# Mutating a minibinder against a Burkholderiales carbon-nitrogen hydrolase family protein

The surface covered by this 88-residue minibinder consists mainly of two helical stretches of a carbon-nitrogen hydrolase family protein from Burkholderiales. Leucine, valine, alanine and cysteine side chains lie there among charged arginines and glutamates. All structures and binding effects described here are computed predictions, not experimental observations.

Target sequence: MKNDIRIAAAQTVDQHNFQANLVQHCRFIEAAGREGVELLVFPELSLTGYHREQASALSVEMTSPGLEALRRVSASSDVVAVAGAPLMVDGRLFIASMVIMPDGSMTSYCKQHLHPGEDLFFHPGSAGPANLESMGVALAICADTNFPEHAATASALSASIYAASCLITSRGYDQDSAQLSAYAAKHAYAVLLANHGGSTGGFEVAGKSAIWDEQGNCVSAALSTGAHLVIGERSSGQWTGRVMPQPFHEPI

Starting binder sequence: MTKEEYRKEALKMLLLYSIDFIVEAYIEMDGDEDFEEVQEKTSKKINENISKISDEEANEIRQDLYDYYDGDDEAFDKLLEKLKKIMK

Computed backbone of the complex, before any changes:
Amino acid sequence: MKNDIRIAAAQTVDQHNFQANLVQHCRFIEAAGREGVELLVFPELSLTGYHREQASALSVEMTSPGLEALRRVSASSDVVAVAGAPLMVDGRLFIASMVIMPDGSMTSYCKQHLHPGEDLFFHPGSAGPANLESMGVALAICADTNFPEHAATASALSASIYAASCLITSRGYDQDSAQLSAYAAKHAYAVLLANHGGSTGGFEVAGKSAIWDEQGNCVSAALSTGAHLVIGERSSGQWTGRVMPQPFHEPI
Amino acid sequence: MTKEEYRKEALKMLLLYSIDFIVEAYIEMDGDEDFEEVQEKTSKKINENISKISDEEANEIRQDLYDYYDGDDEAFDKLLEKLKKIMK
């Protein structure tokens, strides 16, 4: 029996501006905290939007001052946040999930399987998918999910949740979502998809961020594009879900 | 630190990260000051004072910032007025 947990996908809308995206991220983390969410996952490259040629100029480092607001909000909300950014490490650029912990620590997962064309600008990551062992969470970034061995490795490392940060287009959604549902059933773990809610990098996106249970049943999903917090909770072996569109109500 | 103290620190970081945008607005409103001088003064005042305001005042500033990003241009004017009071 898997532990009780409340998780969410942050379906954010790229604001085409780092500061505006950063404010949106903080706002989602605060809302997730009010809802008792323990893990909040953002889309691929959510802090900057999807860029290849410009990604180096938009990149962050682990010590970037711009990430300090995320550390503070993670701590105040008691939420583990997984935010997308281009990460520069020793002159190498990666597509990364920045993992921000409520204790102030930050780690990263770097996309292992680059989409064609990304390899001209980014390096592939070498670490495996199991980045949040204490929560039983394995991280994936978009094209990672096209490789069954990536999903299988998460299972072999005893992940109970496979969390994917993606950019999935309207055209690709049916196939990609069916694949994610199938991984959930095959490996008996929950799957979370955090997809963009608005155009980014010139792509029209599907939105429809979602959570599937260990049988591959969808238990929570945004029905469209737009900014949404997509929540799923496992309690006593049962999943429930709900979705909150922005703006989030906040008591004064 | 309490949760509200962390929330004020997050607000401070968001304001300081956006400092050039805030300073540009003040220079446009007030005219004729050196950008670097206004930036240094404004940054210092924000850094010194955000932790000292009441939780209610911080919530109002935070809400104005969020409303501005939701497309409410009047909220930005309210934000600038509240920050001006803090800097006095």

The binder's first helix runs from target Ser76 and Arg72 across Ala69 to Leu22 and Phe18, while its third helix meets Ala20, Val23, Arg27 and Glu30. Each round makes one mutation in the reference, the best binder so far, and a variant replaces the reference only if it is predicted to be better.

1. Changing Arg7 to His in the first helix is predicted to impair binding. Arginine forms a salt bridge with target Glu250, although it also lies near the positive Arg34. Histidine rests against target Ser76 instead, which apparently does not repay the lost charge pair.

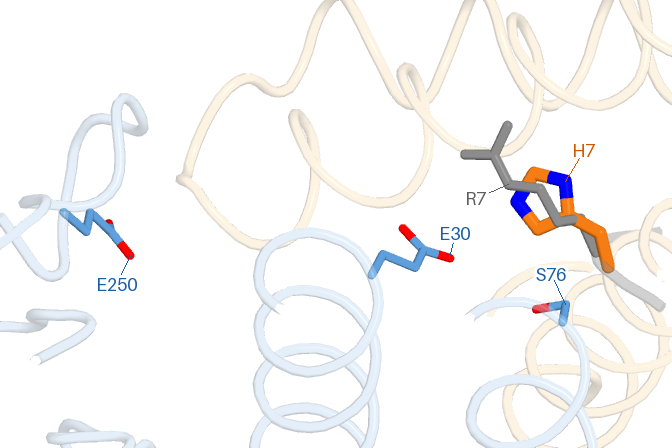
Arg7 to His, with the old side chain in gray, the new one in orange, and target Glu30, Ser76 and Glu250 in blue. Only one of the repeated predictions is pictured each time, with dashes for its possible hydrogen bonds; the discussion ignores those that don't recur across predictions.

2. Lys3 to Asp is strongly disfavored by the calculation. The lysine, early in the first helix, lies against target Ser76. The variant cannot be placed reliably on the target, so no contacts explain the cost of this shorter, oppositely charged side chain.

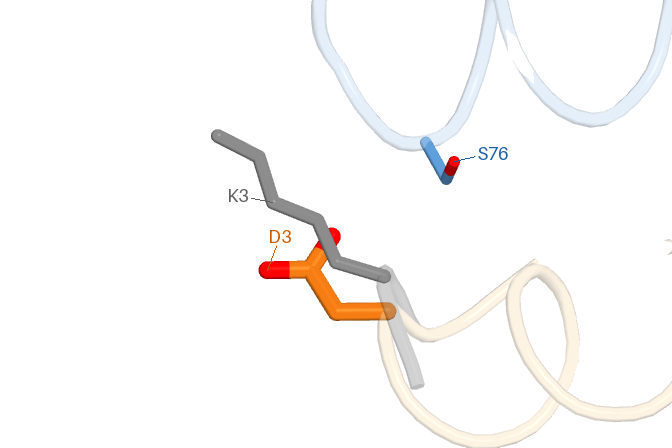
Lys3 to Asp beside target Ser76, with the variant laid onto the reference pose.

3. With Leu14 to Val, the binder is predicted to bind far more weakly. Leucine reaches from the first helix into a nonpolar patch formed by target Leu22, Cys26 and Ala69. Valine may be too short to fill it, though the variant's position is too uncertain to confirm this.

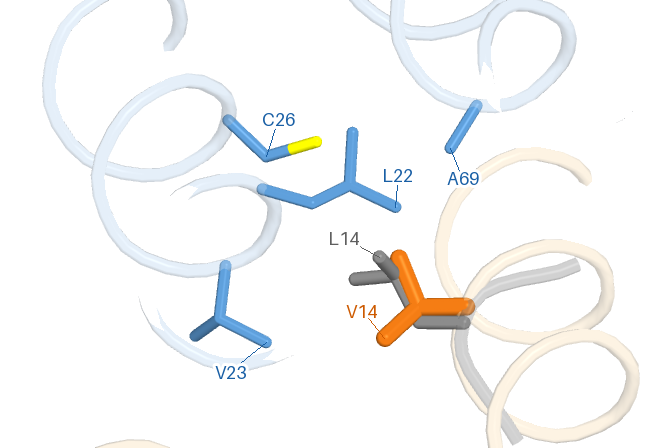
Leu14 to Val among target Leu22, Val23, Cys26 and Ala69.

4. Arg62 to Lys, in the third helix, is predicted to improve binding. Arginine only grazes target Glu30 and Glu250, whereas lysine settles against Glu30 and forms salt bridges with both. Since the charge is unchanged, the gain probably comes from placing it better. This variant becomes the reference.

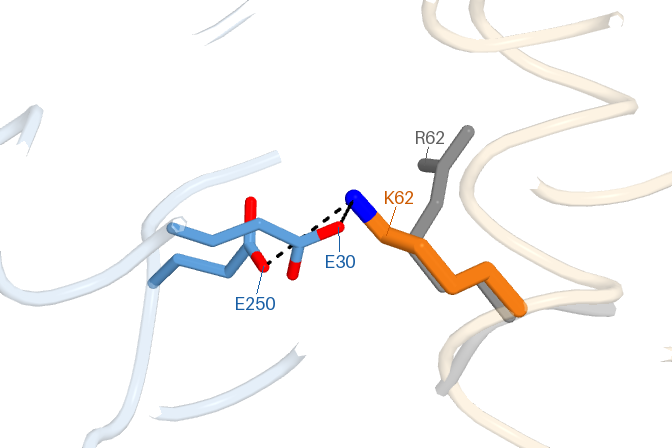
Arg62 to Lys with target Glu30 and Glu250.

5. The calculation favors Tyr17 to Glu in the first helix. Tyrosine contacts target Phe18, Gln19 and Gly66, while glutamate lies against Phe18 and Leu22. Its methylene groups may supply enough packing while leaving the carboxylate free for water or polar neighbors. Glu17 is carried forward.

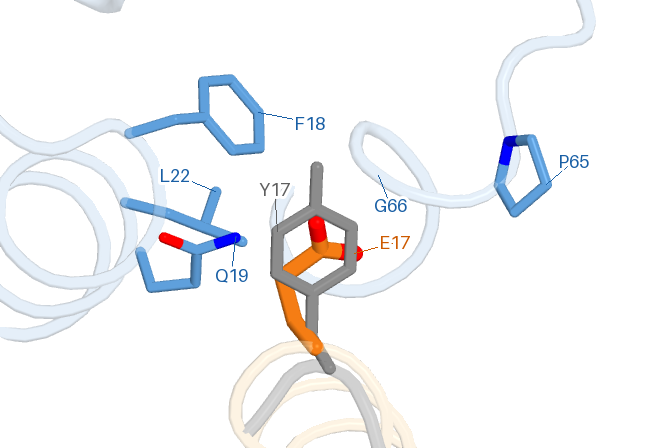
Tyr17 to Glu near target Phe18, Gln19, Leu22, Pro65 and Gly66.

6. Met13 to Ala gives a binder predicted to bind more tightly. Both side chains touch target Glu68 and Ala69, so the contacts alone do not explain the gain. Alanine favors helices and has no flexible chain to immobilize, either of which could help. Ala13 joins Lys62 and Glu17 in the reference.

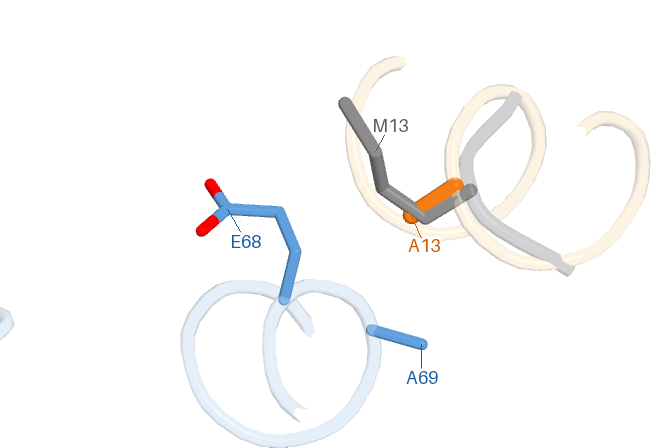
Met13 to Ala opposite target Glu68 and Ala69.

7. Leu14 to Tyr is predicted to diminish binding greatly. Tyrosine touches target Gln19, Leu22 and Val23 and hydrogen-bonds to the Gln19 backbone, but gives up Cys26 and Ala69. Binder Glu17 gains packing and a hydrogen bond at target Gly66, while binder Lys62 loses its packing against Glu30. The ring seems too large for the space leucine occupies, and the new hydrogen bonds do not compensate.

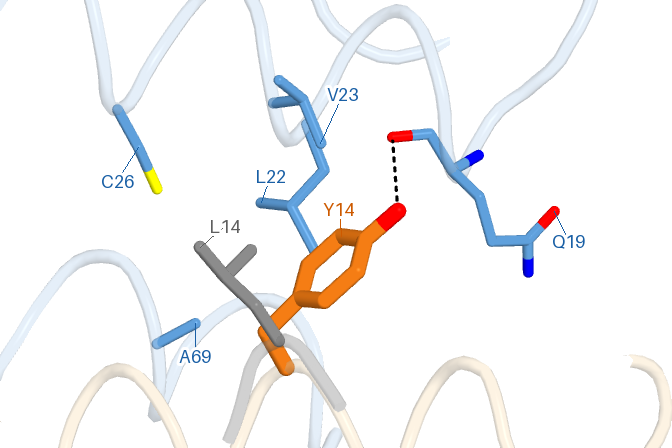
Leu14 to Tyr among target Gln19, Leu22, Val23, Cys26 and Ala69.

8. Glu9 to Lys, also in the first helix, is disfavored by the calculation. Either residue lies against target Arg72, but lysine brings a like charge to it. Repulsion is the likely cost, even though binder Lys3 gains a salt bridge with target Asp78.

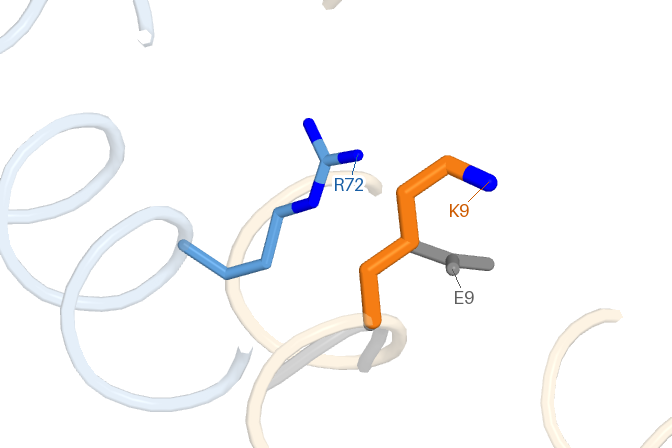
Glu9 to Lys beside target Arg72.

9. Mutating Tyr66 to Trp in the third helix is predicted to impair binding severely. Both rings cover target Val23, Arg27 and Glu30, and binder Leu65 now also touches Val23. However, tyrosine's hydrogen bond to Glu30 disappears. That loss, perhaps with the added bulk, plausibly accounts for the result.

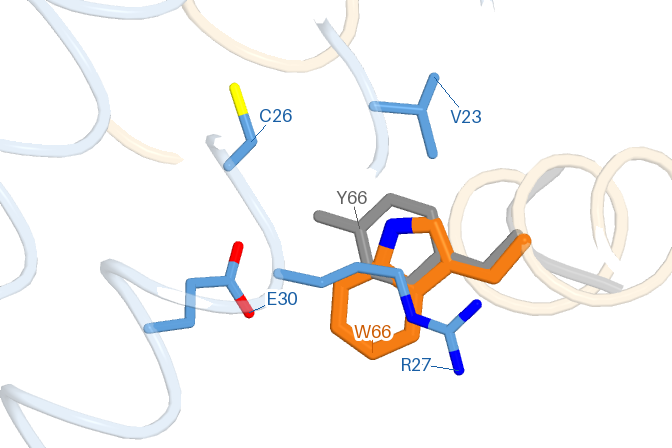
Tyr66 to Trp against target Val23, Cys26, Arg27 and Glu30.

10. The Glu17 to Leu variant is predicted to bind much more weakly. In the current reference, glutamate hydrogen-bonds to target Gln19 besides touching Phe18 and Leu22. Leucine touches Gln19 and Leu22 but cannot make that bond. Elsewhere, binder Leu14 loses target Leu22, binder Tyr69 loses Gln19, and the salt bridge to target Arg27 passes from binder Asp70 to Asp67, suggesting a wider shift.

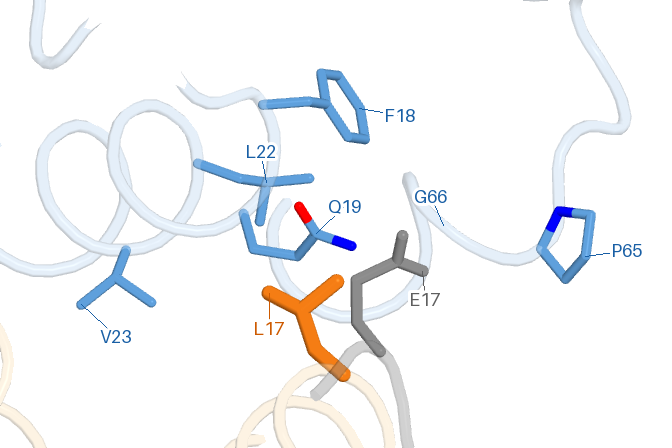
Glu17 to Leu near target Phe18, Gln19, Leu22, Val23, Pro65 and Gly66.

11. The calculation heavily disfavors Asp70 to Trp in the third helix. Aspartate pairs with target Arg27, a salt bridge that a bulky, neutral ring cannot form. This is the probable cause, although the variant yields no dependable binding arrangement to inspect.

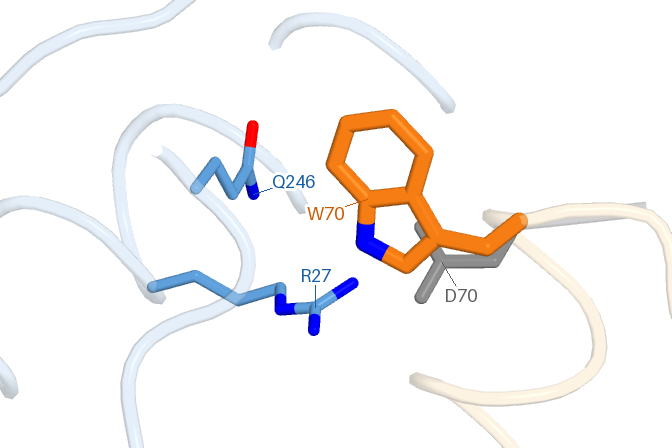
Asp70 to Trp with target Arg27 and Gln246, the variant superimposed on the reference pose.

12. Tyr6 to Phe leaves predicted binding about the same. Both rings extend from the first helix onto target Arg72, Ala75 and Ser76, so the hydroxyl appears dispensable. Binder Lys62 loses its packing against target Glu30 at no evident cost. The reference keeps Tyr6.

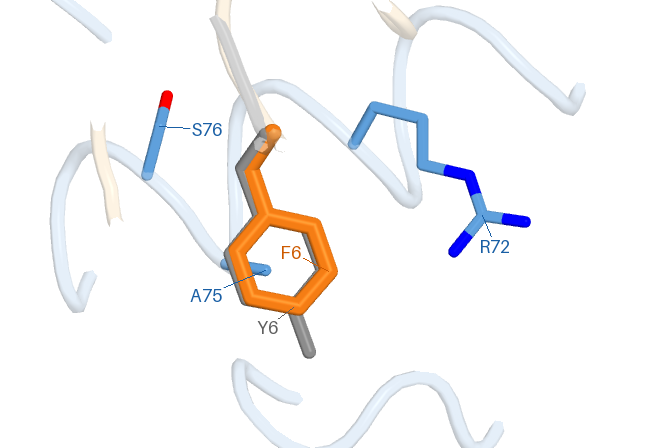
Tyr6 to Phe against target Arg72, Ala75 and Ser76.

13. Glu17 to Pro is predicted to diminish binding sharply. Proline only brushes target Gln19, giving up glutamate's hydrogen bond and its packing against Phe18 and Leu22. Lacking a backbone amide hydrogen, it may also distort the helix. New hydrogen bonds from binder Ser18 and the Leu14 backbone to Gln19 do not rescue it, nor does a salt bridge from binder Lys3 to target Asp78.

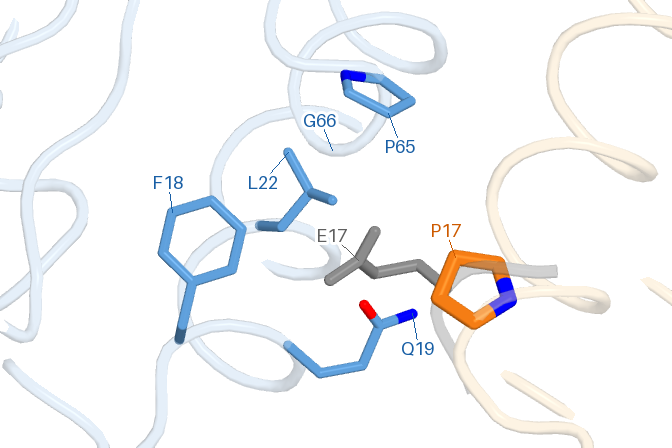
Glu17 to Pro near target Phe18, Gln19, Leu22, Pro65 and Gly66.

14. With Lys3 to Tyr, the design is predicted to bind far more weakly. Contact with target Ser76 persists. Binder Lys62 loses its packing against target Glu30, but that is tolerated in round 12, so the contacts explain little. Both aspartate and tyrosine remove a positive charge near target Asp78, which may be what matters.

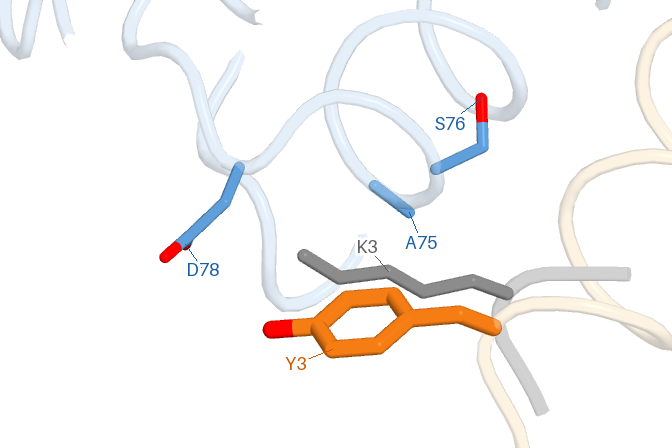
Lys3 to Tyr beside target Ala75, Ser76 and Asp78.

15. Glu33 to Asp is essentially neutral in the calculation. This binder loop position makes no lasting contact with the target in either form, and its charge is preserved. The reference is unchanged.

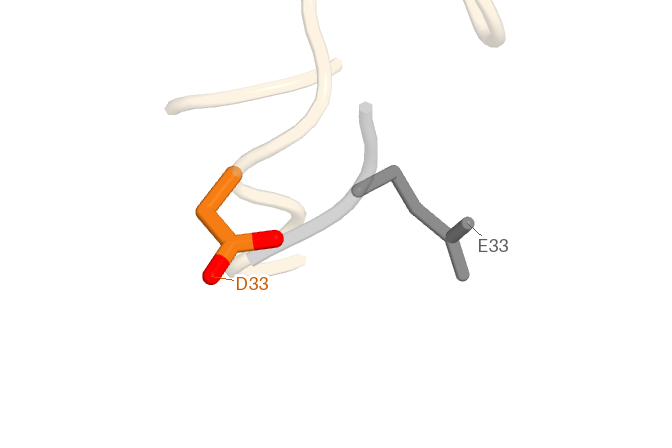
Glu33 to Asp, with no target residue close enough to be drawn.

16. Tyr69 to Ile is strongly disfavored by the calculation. From the third helix, tyrosine spans target Gln19, Ala20 and Val23, whereas isoleucine reaches only Val23. Binder Leu14 also loses target Cys26. The shorter, branched side chain probably cannot cover the surface that the ring does.

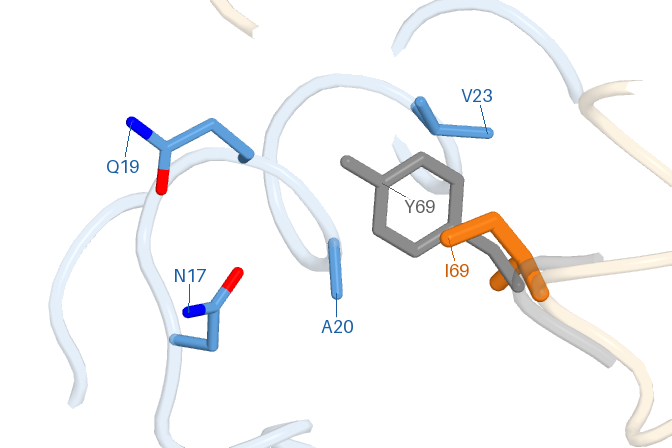
Tyr69 to Ile near target Asn17, Gln19, Ala20 and Val23.

The best design is the reference established in round 6, carrying Met13 to Ala, Tyr17 to Glu and Arg62 to Lys. It is predicted to bind much more tightly than the starting binder, and its interface is modelled with confidence.

Final binder sequence: MTKEEYRKEALKALLLESIDFIVEAYIEMDGDEDFEEVQEKTSKKINENISKISDEEANEIKQDLYDYYDGDDEAFDKLLEKLKKIMK

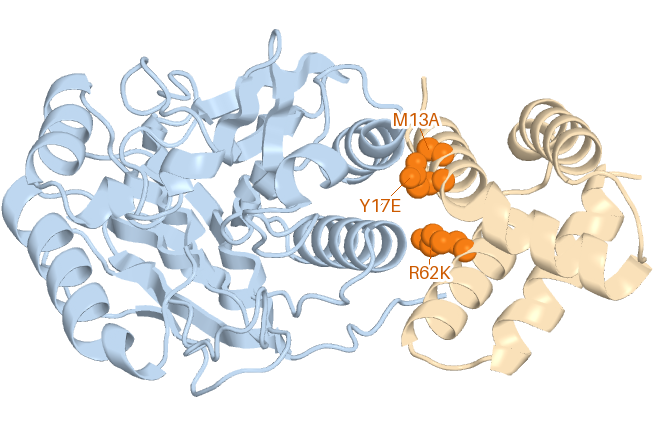
The final complex, with the target in pale blue, the binder in pale orange and the mutated side chains as orange spheres.

Along the binder's first helix, the predictions favor Lys3 by target Ser76, an aromatic ring at position 6 and glutamate at 9 against Arg72, and a small alanine at 13 over Glu68 and Ala69. Leu14 suits the target's nonpolar patch of Leu22, Cys26 and Ala69, while Glu17 combines packing with a hydrogen bond to target Gln19. Along the third helix, they favor Lys62 and Tyr66 as partners for target Glu30, Tyr69 across Gln19, Ala20 and Val23, and Asp70 opposite Arg27.

The predictions argue against shrinking or enlarging Leu14, putting leucine or proline at 17, and exchanging Tyr66 for tryptophan or Tyr69 for isoleucine. They also discourage removing or reversing the charges at binder positions 3, 7, 9 and 70. On this surface, matched size and well-placed polar groups are expected to serve better than added hydrophobic bulk.